A minibinder against a Bacteroidota recombinase domain

The target was a resolvase/invertase-type recombinase catalytic domain-containing protein from Bacteroidota.

Target sequence: MAINKYHQVGEIDNVRCSIVEQSIDSKRAEFLKSVLTLNGYEVVVAQKSDDAFDVGVTDLLFNIQMAIYGRYLKTKEGKVITPEEWKRMA

Starting binder sequence: SDLERVLRLADQAIENAGDEARLERIADRLARTAVERFRDPEAAMRLVGKRTFYRAMNSGREDAMEVFKVVQLRLWAAYDRAEAEANQ

Backbone model:
């Protein structure tokens, strides 16, 4: 399948990625890396400044809105992460 | 087919972006139809989500992106209710 123009694709640390979040603090970056890694994604994190990080995944078809609202992401207990939990958990 | 019915309702939801009452009625009908016709929540959520998401993005309208979220949340709630009832 060709890469869809609706997905934000860029380079994070010279790795071509689907961009998940940009300019976030280290606590949220750790949360994103932990959850996305648990769910089978290869995660790339790059520090852009003292307290700003970019996070991406190497799956170029990944879209976070579709992942959350499509029930792609689960906790280690197997429960689906809700949009509210995604926003709150950092 | 059942899939075509659900996808037509998804298209109708997008066509009614900006009309909150009509959107809610369409989304509720979509969710009810999906739960009745498709037992696999992940497949239904993925197919409907993909349809509404890309239609909304192609439209360029902010209120069309809200349609994607409304539809997915209604669908999610409907499948949760169906699962809870099955476990009683």
């Amino acid at each position: 399948m060709a890469i869809n123009k609706y997905h934000q694709v860029g380079e994070i640390d010279n790795v071509r990625c689907s961009i998940v979040e940009q300019s976030i603090d280290s606590k949220r970056a750790e949360f994103l890396k932990s959850v996305l890694t648990l769910n089978g994604y290869e995660v790339v994190v790059a520090q852009k400044s003292d307290d700003a990080f970019d996070v991406g995944v190497t799956d170029l078809l990944f879209n976070i809105q579709m992942a959350i609202y499509g029930r792609y992401l689960k906790t280690k207990e197997g429960k689906v992460i809700t949009p509210e939990e995604w926003k709150r958990m950092a | 087919s059942d899939l075509e019915r659900v996808l037509r309702l998804a298209d109708q939801a997008i066509e009614n972006a900006g009309d909150e009452a009509r959107l809610e009625r369409i989304a509720d009908r979509l969710a009810r139809t999906a739960v009745e016709r498709f037992r696999d929540p992940e497949a239904a959520m993925r197919l409907v989500g993909k349809r509404t998401f890309y239609r909304a993005m192609n439209s360029g309208r902010e209120d069309a992106m809200e349609v994607f979220k409304v539809v997915q949340l209604r669908l999610w709630a409907a499948y949760d209710r169906a699962e809870a009832e099955a476990n009683q």

All structures and outcomes described here are a model's predictions, plausible but never checked by experiment.

Taken alone, the binder change Lys69Leu was predicted to weaken binding relative to the starting design, the first incumbent. Lys69, on helix 4, had rested against the target's Tyr69. The variant could not be placed reliably, so I can only suggest that a short, branched side chain replaced lysine poorly.

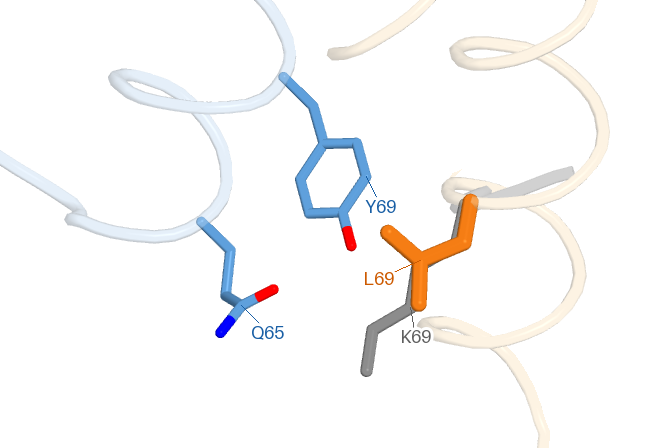
Lys69Leu overlaid on the earlier pose near target Gln65 and Tyr69, with the old side chain gray, the new one orange and target residues blue. These views use one predicted model apiece and draw its polar contacts as dashes; the text goes by what most predictions agree on, which may be fewer bonds.

The way I read the model, Lys69Met with Trp76Leu was a loss for binding. Trp76, further along helix 4, had covered the target's Arg71, Val80, Thr82 and Pro83, a broad patch for leucine to fill. No dependable pose emerged, and either change could have been responsible.

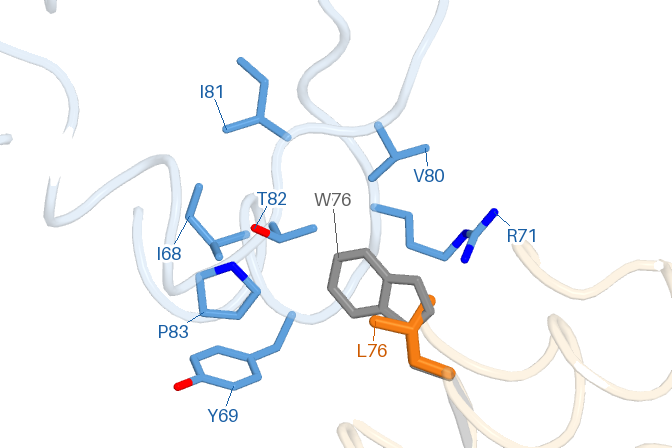
Trp76Leu overlaid on the earlier pose near target Arg71, Val80, Thr82 and Pro83.

My read on Arg46Gln with Trp76Arg was a probable drop in predicted affinity. Arg46, on helix 3, had lain against the target's Tyr72, and an arginine at 76 would bring positive charge near the target's Arg71. Both changes could have hurt, but the pose was too uncertain to say.

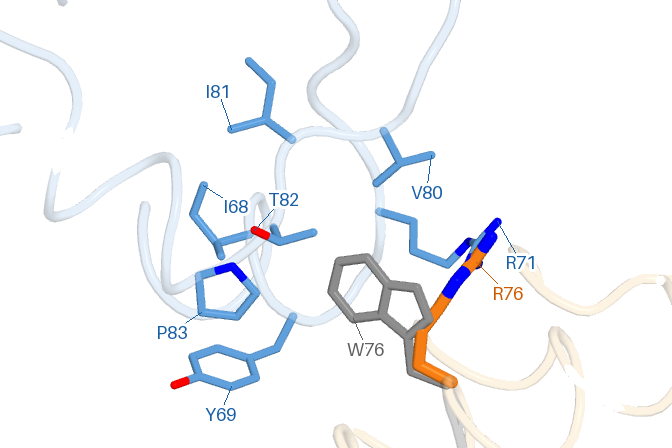
Trp76Arg overlaid on the earlier pose near target Tyr69, Arg71 and Pro83.

The candidate carrying Lys50Ser and Tyr54Phe was computed to bind about as well as the incumbent. On helix 3, Lys50 had only grazed the target's Met66, and Tyr54 had no consistent partner. That fitted a neutral result, although this pose too was unresolved.

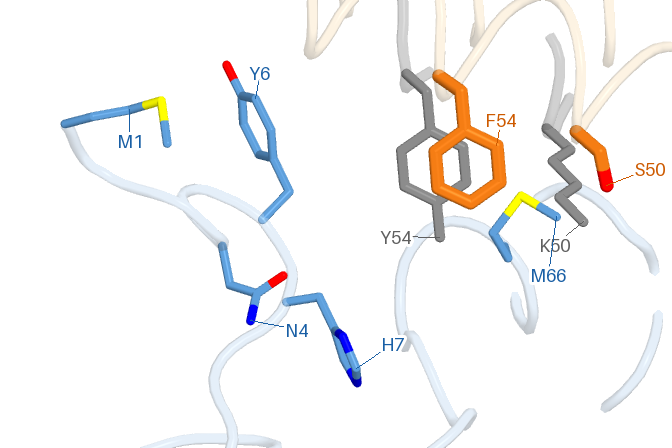
Tyr54Phe and Lys50Ser near target Asn4, Tyr6 and Met66.

Together, Arg46Glu and Lys69Tyr were expected to bind less tightly than the incumbent. They replaced the long, positive side chains that had lain on the target's Tyr72 and Tyr69, respectively. Without a trustworthy pose I could not separate their effects, and the starting design stayed.

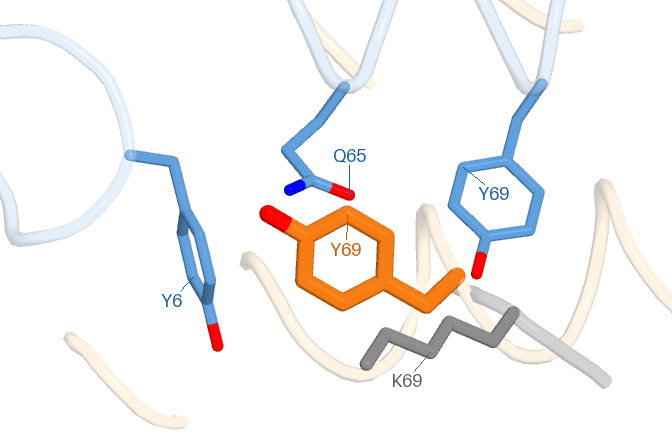
Lys69Tyr near target Tyr6, Gln65 and Tyr69.

As I saw it, Met57Gln with Phe68Tyr was a large predicted gain. On helix 3, Met57 had packed against the target's Tyr6, whereas Gln57 just brushed its Asn4. On helix 4, Tyr68 kept the ring contacts with target Met66 and Tyr69, lost the one with Gln65, and hydrogen-bonded to the backbone of Met66 and Gly70. The binder's Met65 and Lys69 now engaged target Gln65, and its Glu42 formed a salt bridge with target Arg71. Both changes were carried forward.

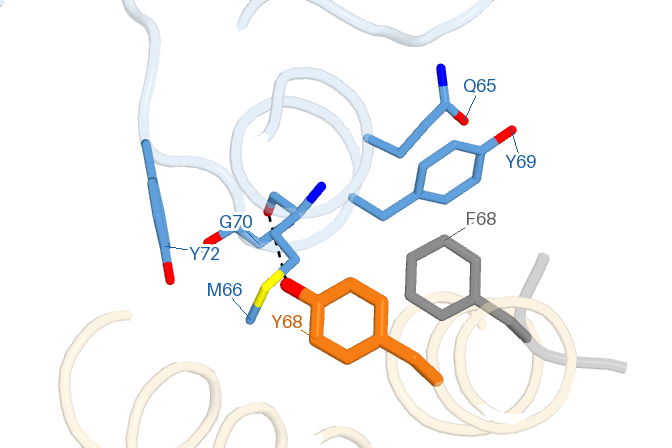
Phe68Tyr near target Gln65, Met66, Tyr69 and Gly70.

For the reversion Tyr68Phe, my read was probably no real difference in modelled affinity. The hydroxyl's hydrogen bonds went, but the ring still sat on the target's Met66 and Tyr69. Since this candidate was simply the starting design plus Met57Gln, it pointed to Gln57 as the main source of the earlier gain, although that residue's slight contact did not explain why. The incumbent kept Tyr68.

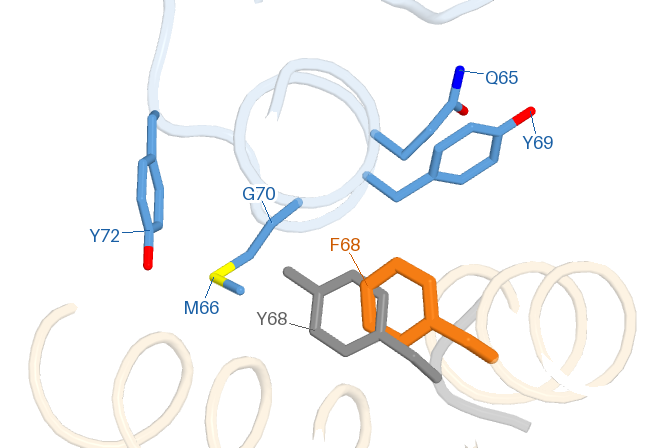
Tyr68Phe near target Met66, Tyr69 and Gly70.

The Pro41Ala variant was predicted to be about as effective a binder as the incumbent. Pro41, on helix 3, had hardly reached the target's Arg71, and alanine made no lasting contact. The binder's Glu42 lost its salt bridge to Arg71 while its Arg46 found that residue's backbone, apparently an even trade. Proline stayed.

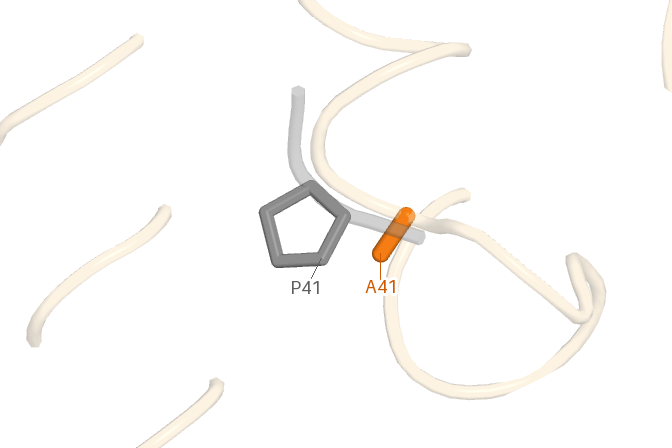
Pro41Ala with the old binder overlaid on the new pose, and no target residue close enough to draw.

Taken together, Phe53Leu and Met65Phe were expected to bind far less tightly. Phe53, on helix 3, had rested on the target's Met66, and Met65, on helix 4, against its Tyr6 and Gln65. Shrinking one and stiffening the other may have spoiled the fit, but no reliable pose remained to show which mattered.

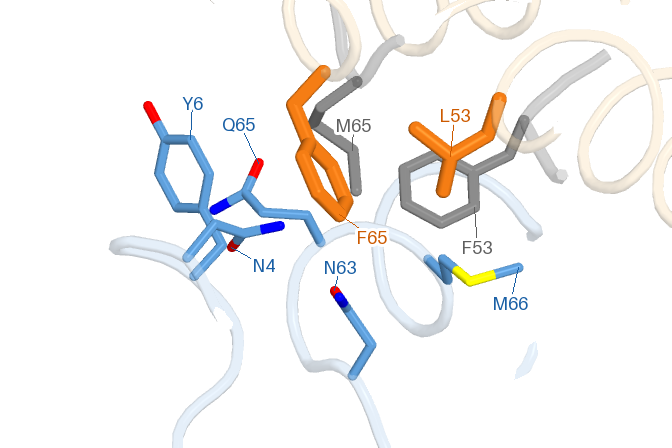
Met65Phe and Phe53Leu near target Tyr6, Asn63, Gln65 and Met66.

To my eye, Trp76Gln was a large loss for computed binding. It removed the indole from the target's Arg71, Val80, Thr82 and Pro83, and the binder no longer docked convincingly. Along with the leucine and arginine candidates, this suggested a need for a broad aromatic surface here.

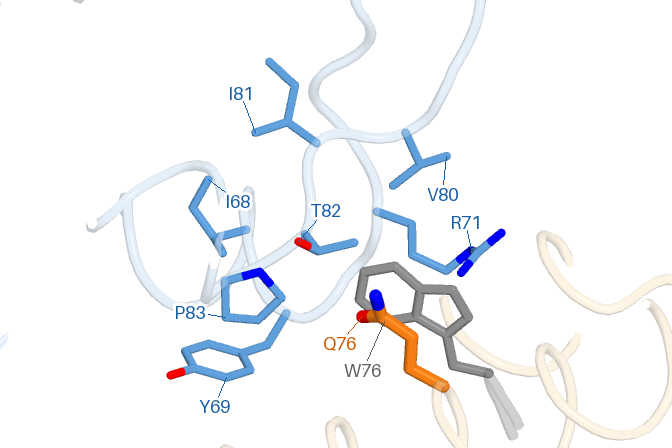
Trp76Gln near target Arg71, Val80, Thr82 and Pro83.

My read on Tyr54Ala was a steep fall in predicted affinity. Though idle in the starting design, Tyr54 had come to lie on the target's Met66 in the incumbent. Alanine gave no settled pose, presumably because a methyl group could not cover the methionine as a ring had.

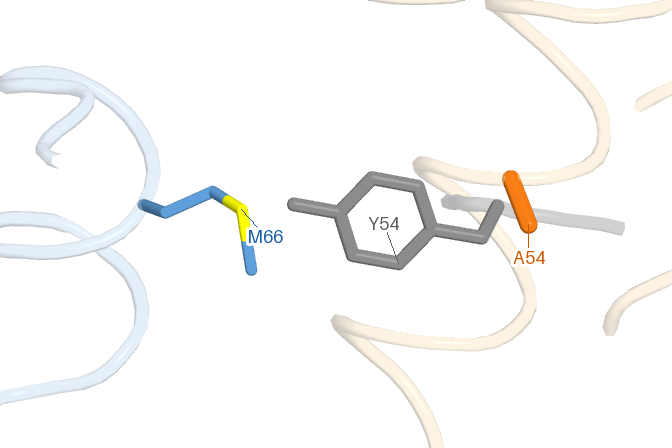
Tyr54Ala near target Met66.

As a variant of the incumbent, Tyr68Ile was modelled as a much weaker binder, and its placement was uncertain. Phenylalanine had been tolerated here, so the missing hydroxyl was an unlikely cause. More probably, branched isoleucine could not match a flat ring against the target's Met66 and Tyr69.

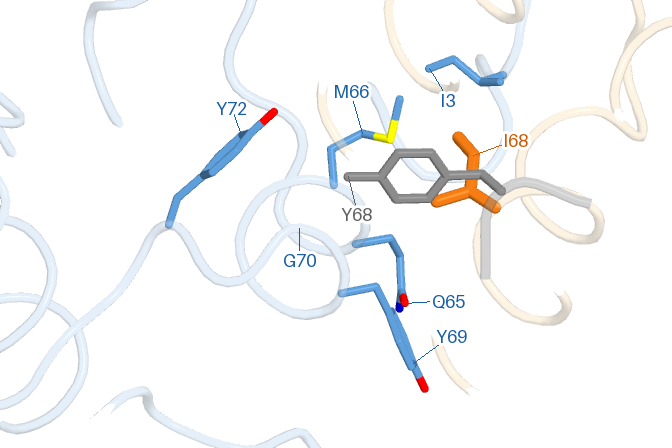
Tyr68Ile near target Met66, Tyr69 and Gly70.

On its own, Gln57Lys was predicted to loosen binding. The faint contact with the target's Asn4 vanished, as did binder Tyr54's packing on target Met66 and binder Glu42's salt bridge with target Arg71. With methionine also faring worse, I inferred that this position suited a shorter, neutral, polar side chain.

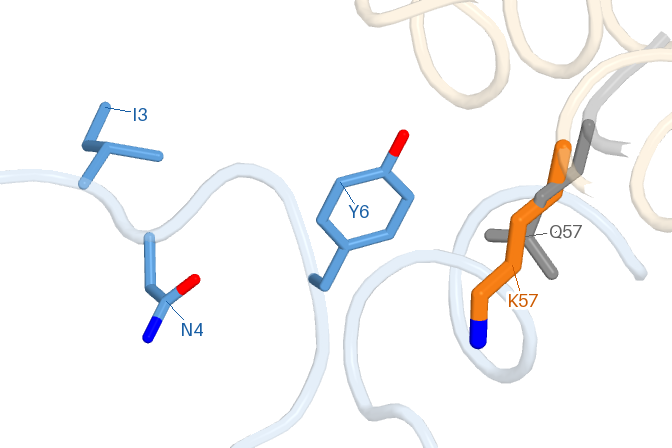
Gln57Lys near target Ile3, Asn4 and Tyr6.

The way I saw it, Ala56Leu was a gain for predicted binding. Ala56, on helix 3, had no regular partner, and leucine only skimmed the target's Ile3, but the pose shifted. The binder's Ala64 met Ile3, its Lys50 met target Met66 and its Trp76 met target Gly70. Meanwhile binder Glu42 and Met45 let go of target Arg71, and Tyr68 lost its bond to the target's Met66 backbone. The benefit probably came from this reseating, and the candidate became the incumbent.

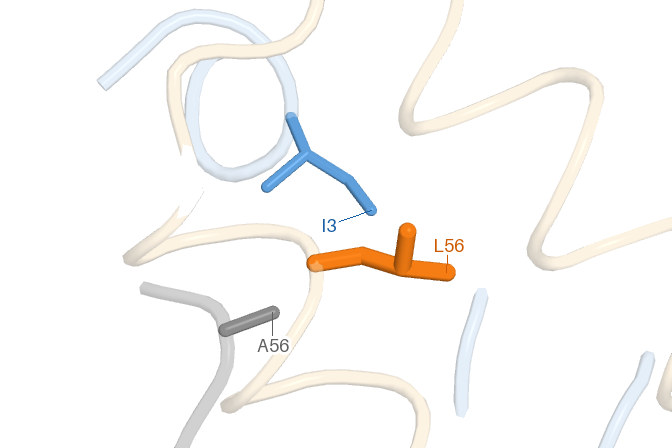
Ala56Leu near target Ile3.

I read Gln72Ala as a large loss in modelled affinity. Gln72, on helix 4, had both packed against the target's Tyr69 and hydrogen-bonded to its backbone, and alanine kept only the packing. The pose moved, taking binder Tyr54 off target Met66 and binder Ala64 off target Ile3. The hydrogen bond seemed to have held the helix in register.

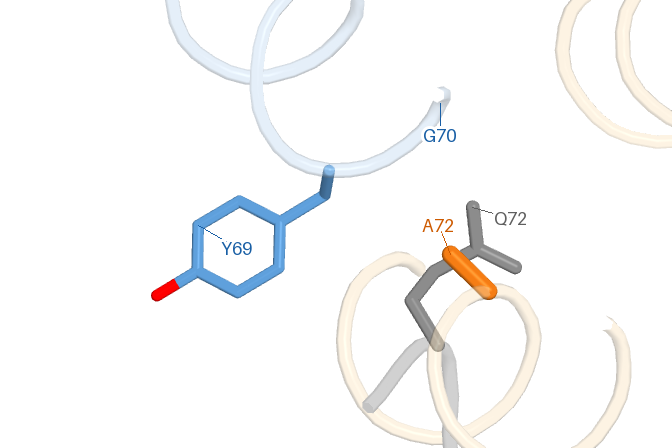
Gln72Ala near target Tyr69 and Gly70.

The Ala64Gly variant was computed to be a stronger binder. Ala64, on helix 4, had pressed on the target's Ile3, while glycine only brushed Met1 and Ile3. New backbone-to-backbone hydrogen bonds joined binder Glu62 to target Met1 and Ala2, and binder Met65 to target Met1, though binder Lys50 left target Met66. Removing the methyl plausibly let the target's N-terminus approach. This became the incumbent.

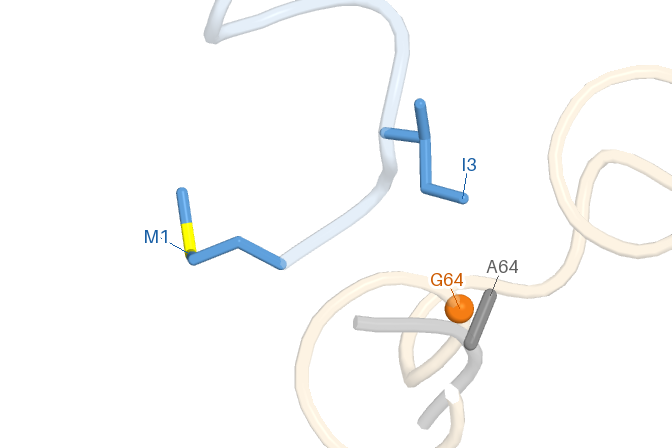
Ala64Gly near target Met1 and Ile3.

Taken alone in this background, Lys69Leu was expected to bind far less tightly. Leucine still lay on the target's Tyr69, while binder Arg46 lost its hydrogen bond to the target's Arg71 backbone. Those contacts hardly explained so large a drop, but lysine's length or charge seemed to matter, since every candidate replacing it had fared worse.

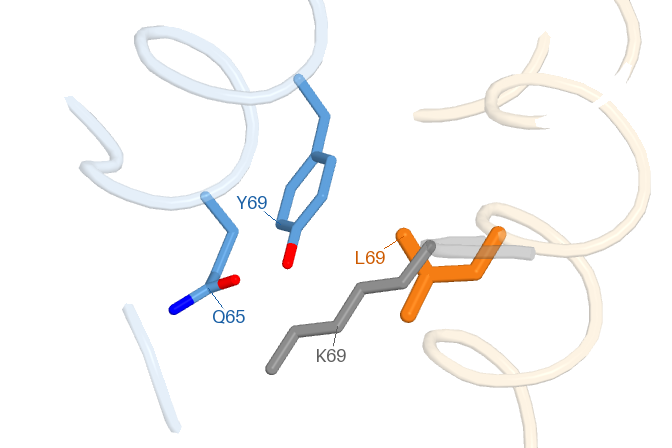
Lys69Leu near target Gln65 and Tyr69.

In my view, Asp63Leu was a large loss for predicted binding. Asp63, in the loop before helix 4, had made only glancing contact with the target's Met1, yet leucine left no credible pose. Aspartate often stabilizes the start of a helix, so it may have shaped the loop that received the target's N-terminus.

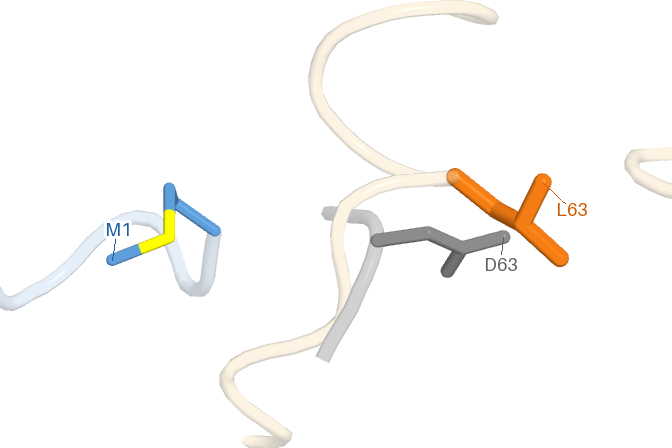
Asp63Leu overlaid on the earlier pose near target Met1.

My read on Gln72Asn was a sharp drop in computed affinity. Asparagine still touched the target's Tyr69 but lost the backbone hydrogen bond, and new packing of binder Glu66 on target Met1 did not compensate. The amide, one carbon shorter, probably could not reach, which agreed with the alanine result.

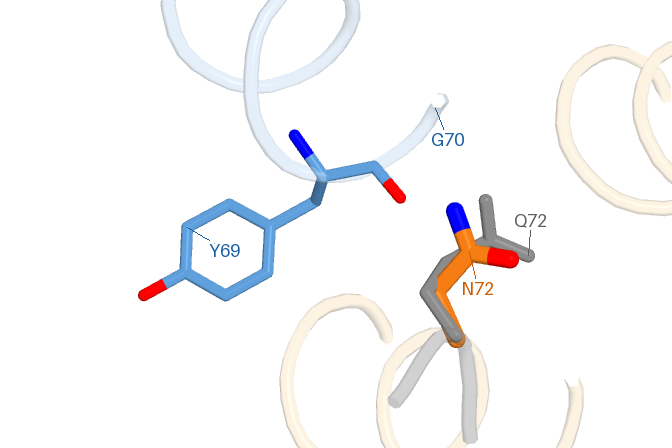
Gln72Asn near target Tyr69 and Gly70.

The best design overall carried Ala56Leu, Met57Gln, Ala64Gly and Phe68Tyr. It was predicted to bind far better than the starting design, with a confidently modelled interface.

Final binder sequence: SDLERVLRLADQAIENAGDEARLERIADRLARTAVERFRDPEAAMRLVGKRTFYRLQNSGREDGMEVYKVVQLRLWAAYDRAEAEANQ

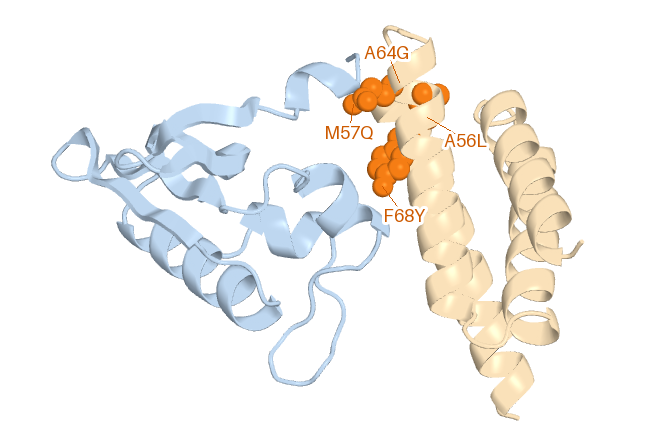
The final complex, with the target pale blue, the binder pale orange and side chains that differ from the start as orange spheres.

For this target, the predictions favored a binder that surrounded its Met66, Tyr69 and Arg71. On helix 4, that meant an aromatic ring at 68, lysine at 69, a glutamine at 72 long enough to reach the target's Tyr69 backbone, and tryptophan at 76 against its Gly70 and Arg71. Binder Leu73 on target Tyr69 and the salt bridge from binder Asp80 to target Arg71 were present at both start and finish, but untested. On helix 3, the predictions favored a ring at 54 over the target's Met66. Binder Phe53 beside it and Arg46 on target Tyr72 also looked worth keeping, though they were only changed in pairs.

Near the target's N-terminus, the model preferred leucine at 56, glutamine at 57, aspartate at 63 and glycine at 64, with the backbone of binder Glu62 and Met65 free to hydrogen-bond to the target's first residues. It disfavored replacing the rings at 54, 68 or 76 with non-aromatic side chains, shortening Gln72, putting lysine at 57, and putting leucine at 63 or 69.